Client: This site on CcmA, a Cytophagales protein involved in cell shape determination, mixes a strand edge that offers backbone hydrogen bonds with both greasy and polar side chains. How does an 80-residue minibinder satisfy such a surface?

The target is: MFNKLEEKKSATEMVSSTNVISKETKIVGDIRAAGNIRIEGQLEGLVESKTKIVIGDSATIKGNLQSPEMEISGKVEGEVTCSGTLYLTKTAVILGNISTQKLVIENGATFNGDCRMDAKAGMNSKSGPHEEKSQKQLVSA

The starting binder is: SSRANIIRMLRSLARNLARQVKSRRVKRRLRRQLRRAIREVRRNPNPKGVIIEGSLIPKGDDGELEADLSVQVVEEEDDQ

This is the structural model for those sequences.
């Protein structure tokens, strides 16, 4: 039997991650991708991946990172939200807050801020009342 | 030194976890886990790094949270 299956998927060849921002590039804006994102340059804004973010040792990020997996070797100033594993290599410099389930820290990494591990069951299904436990009052602003 | 930096980060993380729970039993367990983790880091003169893993899971229906902290010291295994 031959290739009955070659039909026309117009094969949008789902391109896996590649370098998104080279060392000489600066982006002001947001990047959202289903696949991996690698940044070697500068970015101001939000970076979101459904799989993995890699921040190279020459990269500088001002803003927020969101991904299930992250490897950071460069500088990040802002919020890092990782639902799985966050890996900080020896050259990493994080100025801001980290939320993750598993934190791998190489000797040499610098972190200045708070680190949290949010309740697992509250990550995706609960909103509102659960976080406002009966004790904690809403602060009227 | 780098070990001192790792220990400081461990203390900060454990403190943040303890603030999220109300049970004195859980806070005491976290403190024991932290003490054990620091000891492990200090026993290794030149660690490559540490793996810190935590869990924060609702327990029961009264808003109580169960928390755990585990630490593993990672050695360099290349040529050392």
């Amino acid at each position: 039997m031959f290739n009955k299956l070659e039909e026309k998927k117009s094969a949008t060849e789902m391109v896996s991650s590649t370098n998104v921002i080279s060392k000489e590039t600066k982006i002001v804006g947001d990047i959202r991708a289903a696949g991996n994102i690698r940044i070697e340059g500068q970015l101001e804004g939000l970076v979101e991946s459904k799989t993995k973010i890699v921040i190279g040792d020459s990269a500088t990020i001002k803003g927020n990172l969101q991904s299930p997996e992250m490897e950071i070797s460069g500088k990040v100033e802002g919020e890092v939200t990782c639902s799985g594993t966050l890996y900080l290599t020896k050259t990493a410099v994080i100025l801001g807050n980290i939320s993750t389930q598993k934190l791998v820290i190489e000797n040499g990494a610098t972190f200045n801020g708070d680190c949290r591990m949010d309740a697992k069951a509250g990550m995706n299904s609960k909103s509102g009342p659960h976080e406002e436990k009966s004790q904690k009052q809403l602060v009227s602003a | 030194s780098s070990r001192a930096n790792i220990i400081r980060m461990l203390r900060s993380l454990a403190r943040n976890l303890a603030r999220q729970v109300k049970s004195r039993r859980v806070k005491r367990r976290l403190r024991r886990q932290l003490r054990r983790a620091i000891r492990e880091v200090r026993r290794n003169p030149n660690p490559k790094g540490v793996i810190i893993e935590g869990s924060l899971i609702p327990k029961g229906d009264d808003g109580e949270l169960e928390a755990d902290l585990s630490v593993q010291v990672v050695e360099e295994e290349d040529d050392q």

Consultant: All structures and outcomes here are computed, not measured. The binder's strand pairs with the target's edge from Gln101 to Asn107, while its first helix lays Met9 and Leu13 against hydrophobic target residues. Each variant is built on and compared with the reference, the best design so far.

Client: Would p.Pro47Ser make a stronger or a weaker candidate?

Consultant: Weaker, the predictions suggest. The binder's loop residue Pro47 hydrogen-bonds through its backbone to target Asn107. With serine, no reliable binding arrangement emerges, so the cause is uncertain.

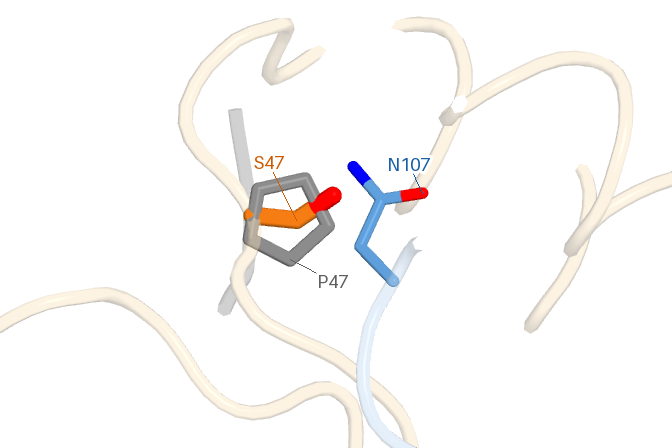
The p.Pro47Ser site with target Asn107, showing the old side chain in gray, the new in orange and the target in blue. Throughout, dashed lines are the polar contacts of just the one model drawn; some don't hold up in repeat predictions, and the text doesn't count them.

Client: Explain what p.Lys48Val does to binding.

Consultant: It impairs predicted binding. Lys48, in the binder's strand, pairs backbones with target Asn107. Valine could in principle do likewise, yet the variant cannot be placed with confidence, and that bond doesn't explain why.

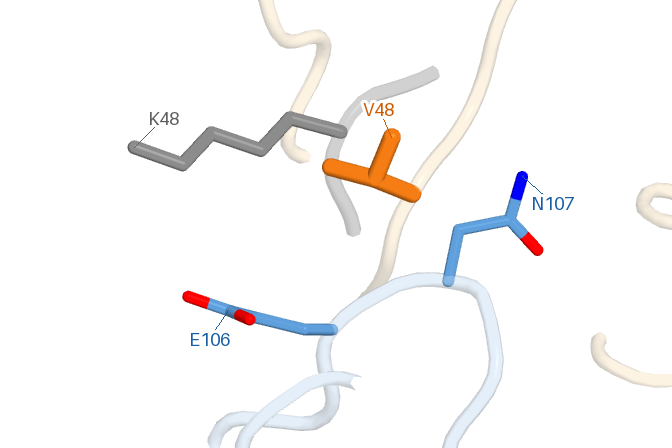
The p.Lys48Val variant laid onto the reference pose, by target Glu106 and Asn107.

Client: Is p.Ile51Met harmful or helpful?

Consultant: Harmful, as modelled. The binder's Ile51 rests against target Val104, whereas methionine leaves the docking uncertain. Branched, strand-favoring isoleucine may suit this spot better than a flexible chain.

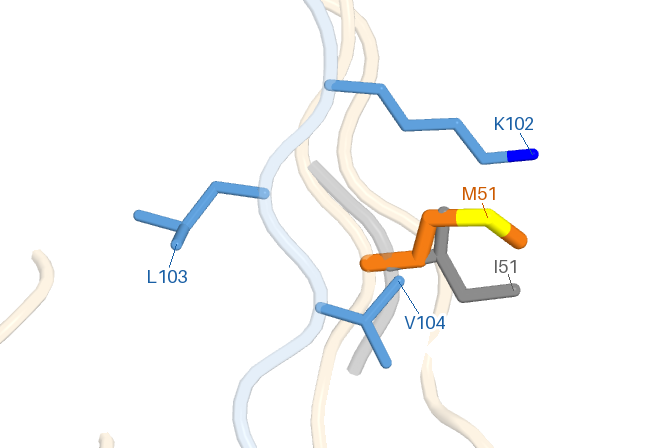
The p.Ile51Met site with target Lys102, Leu103 and Val104.

Client: For p.Ile52Gln, which way does binding move?

Consultant: Downward, by prediction. The binder's Ile52 pairs backbones with target Leu103 and nestles against Leu103 and Met117. Glutamine yields no dependable complex, perhaps because its amide is poorly satisfied among greasy neighbors.

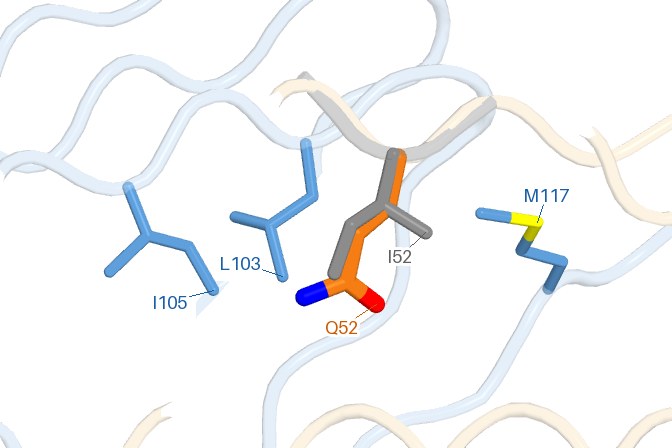
The p.Ile52Gln site with target Leu103, Ile105 and Met117.

Client: Would p.Ile52Ala strengthen the grip?

Consultant: Yes, it is predicted to. Alanine gives up isoleucine's packing but keeps the backbone bond to target Leu103, and binder Val50 now meets target Ile105. A small nonpolar residue may let the strand settle more easily. This becomes the reference.

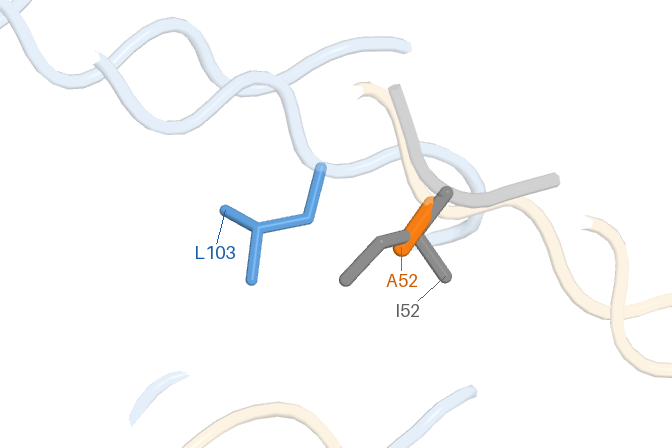
The p.Ile52Ala site by target Leu103, with the old binder laid onto the new pose.

Client: What happens to affinity with p.Arg8Leu?

Consultant: Computed affinity holds steady. Arg8, in the binder's first helix, only grazes target Phe111, and leucine finds no lasting partner. The reference keeps arginine.

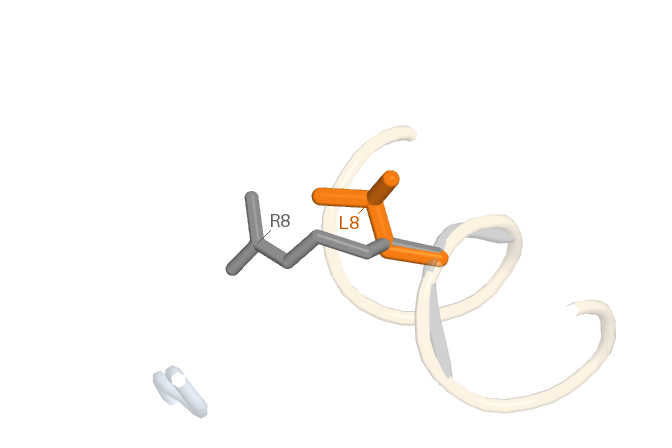
The p.Arg8Leu site, with the old binder laid onto the new pose and no target residue near enough to draw.

Client: Is p.Ile6Val a stronger or a weaker candidate?

Consultant: Weaker, in the model. Ile6, on the same helix, brushes target Ile105 and Asn107, while valine brushes only Ile105. Binder Asn5 also loses its bond to the backbone of target Ala109, and binder Val50 its packing against Ile105, so the shortening may unsettle the neighbors.

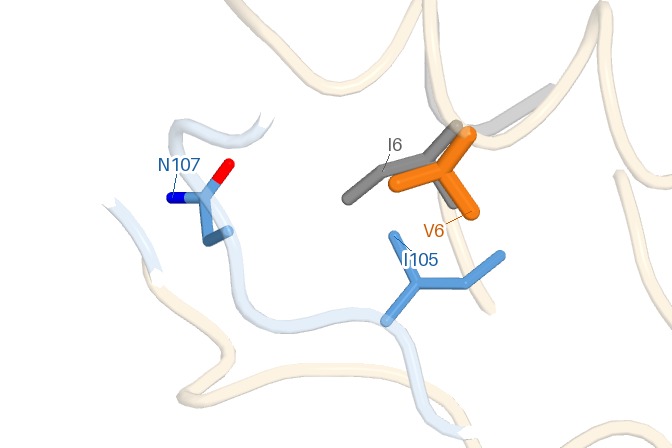
The p.Ile6Val site with target Ile105 and Asn107.

Client: What does p.Ala52Glu do to binding?

Consultant: It severely impairs predicted binding. Alanine's backbone pairing with target Leu103 gives way to a complex too uncertain to interpret. Burying a charge beside target Leu103 and Met117 is probably costly.

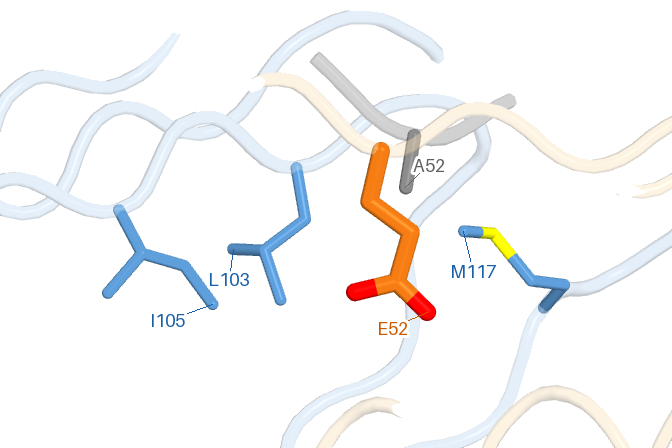
The p.Ala52Glu site with target Leu103, Ile105 and Met117.

Client: Does p.Asn16Gln help or harm?

Consultant: It is expected to harm. The binder's helical Asn16 lies against target Arg116 and hydrogen-bonds to the backbone of target Met117. Glutamine keeps only the packing, perhaps because its extra carbon misplaces the amide.

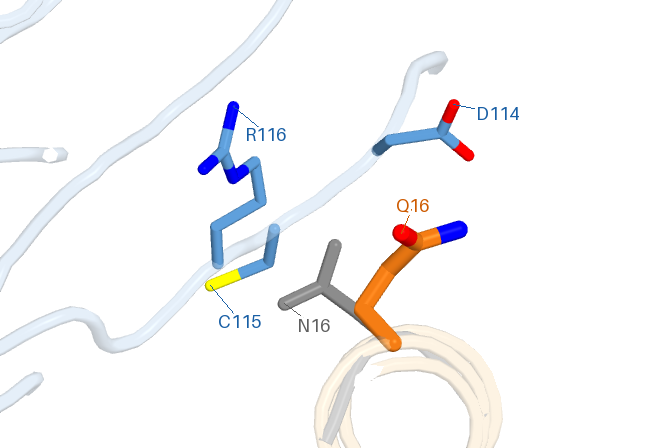
The p.Asn16Gln site by target Asp114, Cys115 and Arg116, with the old binder laid onto the new pose.

Client: For p.Gly54His, what is the direction of any change?

Consultant: No change is predicted. This binder strand position keeps its backbone bond to target Gln101, and histidine adds packing with target Gln101 and Met117. However, binder Leu13 loses touch with target Arg116, possibly offsetting that. Glycine stays.

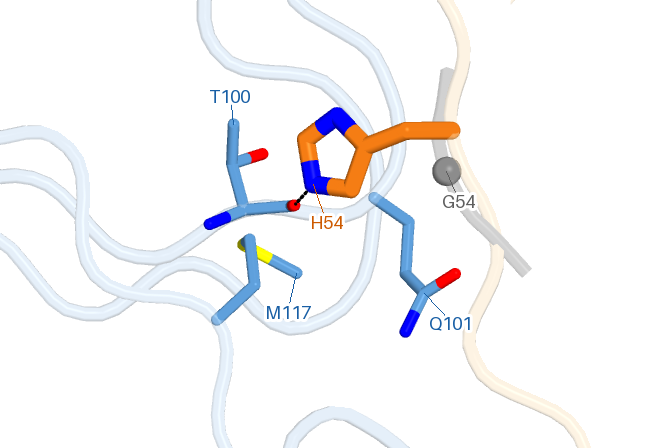
The p.Gly54His site with target Thr100, Gln101 and Met117.

Client: Would p.Ile6Leu tighten the grip?

Consultant: No, the modelled grip weakens. Leucine presses on target Ile105 and Asn107, which isoleucine merely skims, and binder Met9 gains contact with target Leu103. These fuller contacts don't explain the decline.

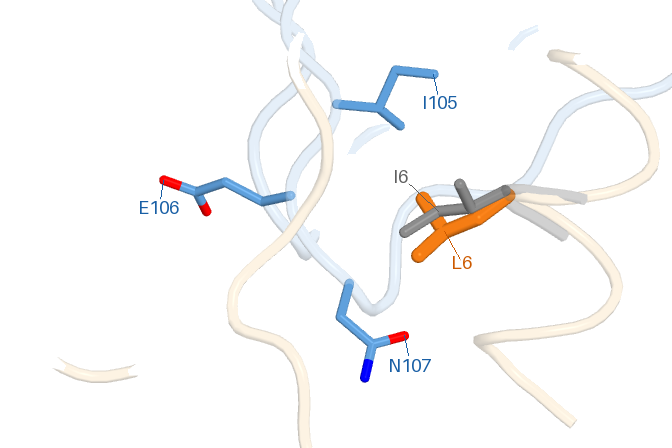
The p.Ile6Leu site with target Ile105, Glu106 and Asn107.

Client: What happens to affinity when p.Gly49Leu is introduced?

Consultant: Predicted affinity rises. Gly49, in the binder's strand, hardly reaches target Ile105, Glu106 and Asn107. Leucine lies across target Val104 and Glu106, plausibly covering their hydrocarbon portions, although binder Val50 loses its packing with Ile105. The reference now carries Leu49 and Ala52.

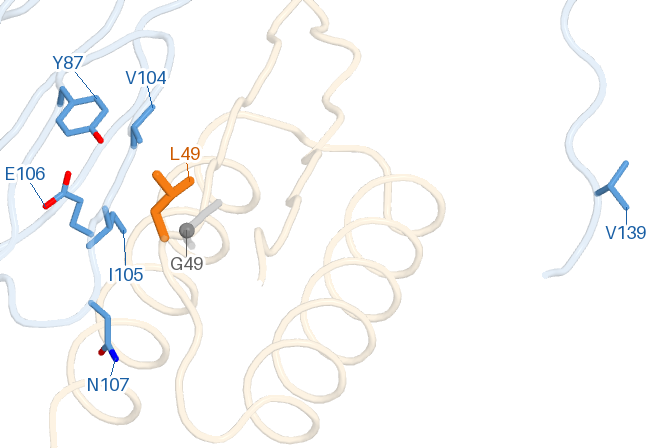
The p.Gly49Leu site with target residues including Tyr87, Val104 and Glu106.

Client: Would p.Pro47Leu be a stronger or a weaker candidate?

Consultant: Stronger, by prediction. Proline in the current reference both touches target Asn107 and bonds to it through the backbone. Leucine does the same, but the binder shifts position. A larger, less constrained nonpolar residue may permit a better fit, though the contacts don't establish this. Leu47 is carried forward.

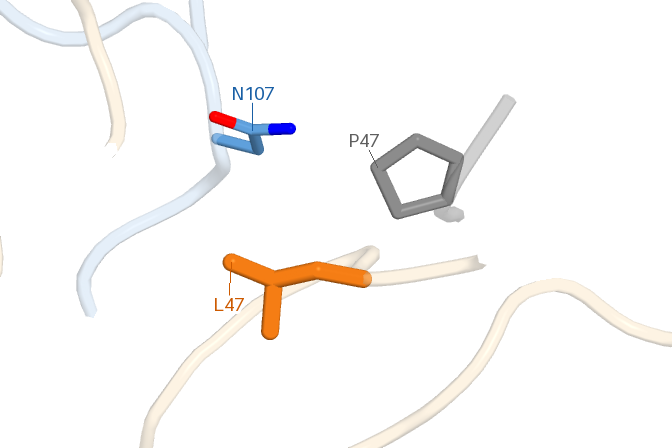
The p.Pro47Leu site with target Asn107.

Client: Explain the effect of p.Leu47Glu.

Consultant: It greatly impairs computed binding. Glutamate scarcely reaches target Asn107, losing both the bond and the packing. The binder shifts, and a backbone bond gained between its Gly54 and target Gln101 doesn't compensate. The charged group may prefer water to this surface.

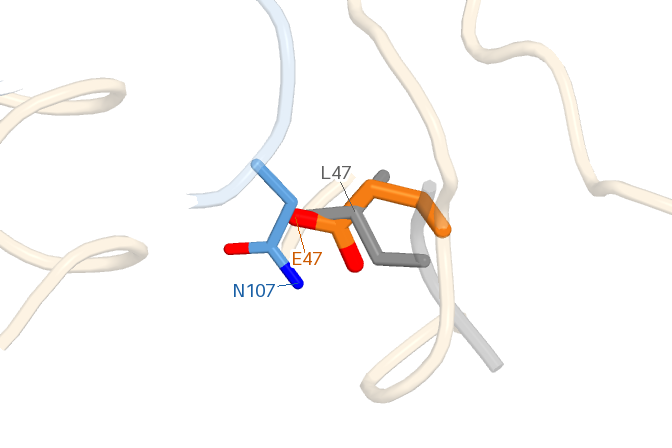
The p.Leu47Glu site with target Asn107.

Client: Is p.Arg31Lys harmful or helpful?

Consultant: Neither, as modelled. This position in the binder's second helix keeps its charge, and neither residue makes sustained contact with the target. Arginine remains.

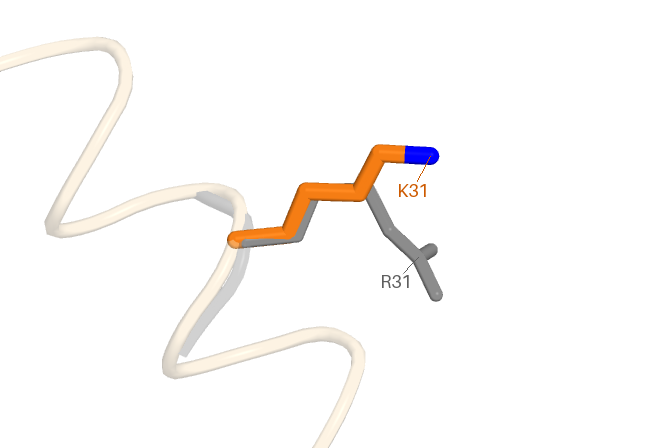
The p.Arg31Lys site, with the old binder laid onto the new pose and no target residue within drawing range.

Client: Which way does binding go with p.Arg11Tyr?

Consultant: Predicted binding stays level. Neither side chain engages the target consistently from the first helix. Binder Asn16 loses its bond to target Met117, and binder Pro58 its contact with target Met123, so both interactions seem dispensable here. The reference is unchanged.

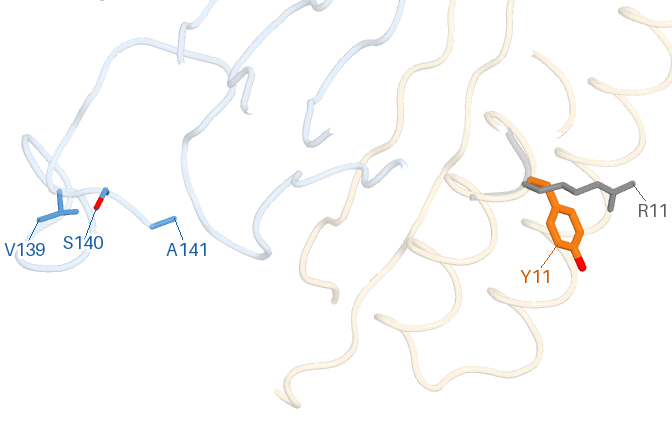
The p.Arg11Tyr site with target Val139, Ser140 and Ala141.

Client: Would p.Leu47Ala strengthen the hold?

Consultant: No, it is expected to weaken it. The backbone bond to target Asn107 survives, but the packing there disappears, the binder moves, and its Pro58 leaves target Met123. Alanine is probably too short to replace leucine.

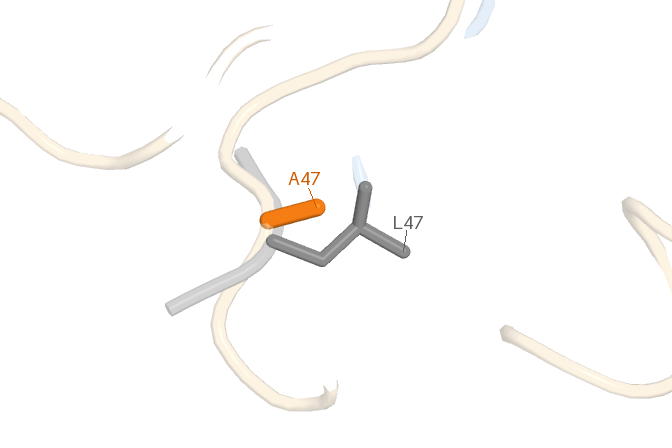
The p.Leu47Ala site, with the old binder laid onto the new pose and no target residue close enough to show.

Client: How does affinity respond to p.Leu13Ala?

Consultant: Computed affinity rises. The binder's helical Leu13 leans on target Arg116 and Met117. Alanine retains the Met117 contact and adds a backbone bond with target Cys115 as the binder repositions. Binder Ser12 and Asn16 gain bonds to target Asp114, and Asn16 trades the backbone of Met117 for that of Cys115, while binder Pro58 parts from target Met123. Less bulk may let the helix bring its polar groups into reach. Ala13 joins the reference.

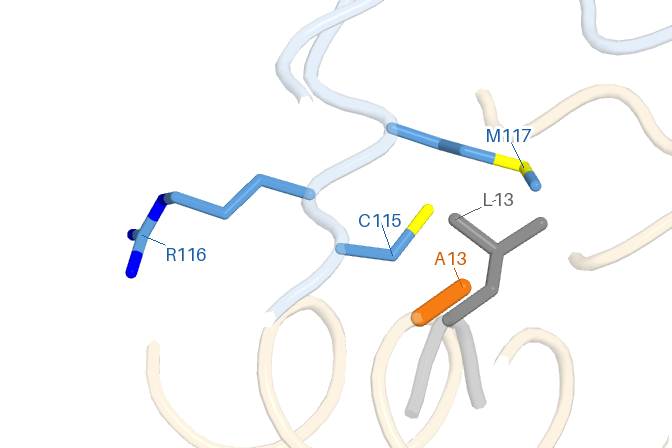
The p.Leu13Ala site with target Cys115, Arg116 and Met117.

Client: Is p.Ser2Gly a stronger or a weaker candidate?

Consultant: Neither; it is predicted to be about equivalent. Ser2, at the start of the binder's first helix, touches and hydrogen-bonds to target Asn107 and Gly108. Glycine only skims that loop, but binder Asn5 gains a bond to the backbone of target Phe111, which may compensate. Serine stays.

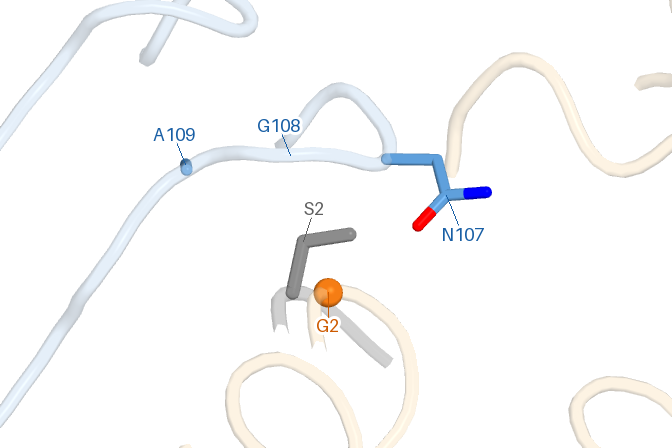
The p.Ser2Gly site with target Asn107, Gly108 and Ala109.

Client: Which design comes out best overall?

Consultant: The p.Leu13Ala/p.Pro47Leu/p.Gly49Leu/p.Ile52Ala variant, with a confidently modelled interface and far better predicted binding than the start.

Its sequence is: SSRANIIRMLRSAARNLARQVKSRRVKRRLRRQLRRAIREVRRNPNLKLVIAEGSLIPKGDDGELEADLSVQVVEEEDDQ

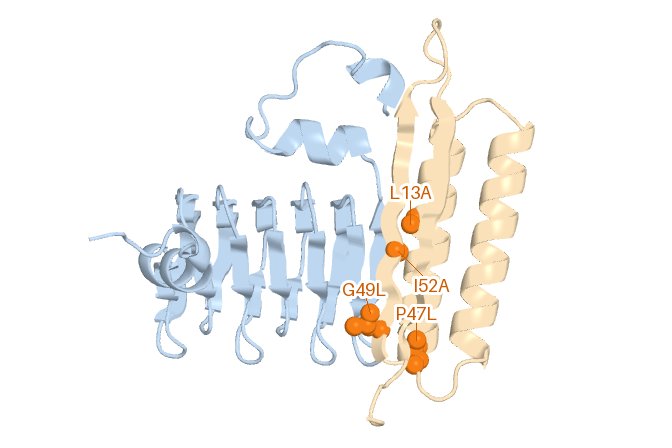
The whole final complex, with the target pale blue, the binder pale orange and side chains that differ from the start as orange spheres.

Client: So what does this target want from a binder?

Consultant: The predictions favor a strand whose residues 48, 50, 52 and 54 pair backbones with target Asn107, Ile105, Leu103 and Gln101, respectively. They favor sizeable nonpolar side chains at binder positions 49 and 51, over target Val104, and leucine at 47, against target Asn107. At binder positions 13 and 52, beside target Met117, they prefer small alanine.

Along the binder's helix, Met9 covers target Leu88, Leu103, Ile105 and Phe111, while the short polar Ser12 and Asn16 bond to target Asp114 and the backbone of Cys115.

The predictions argue against polar or acidic replacements at binder positions 47 and 52, and against valine at 48. Even conservative swaps at Ile6, Asn16 and Ile51 fare worse, so they favor matching each side chain's shape to its space over simply adding contact.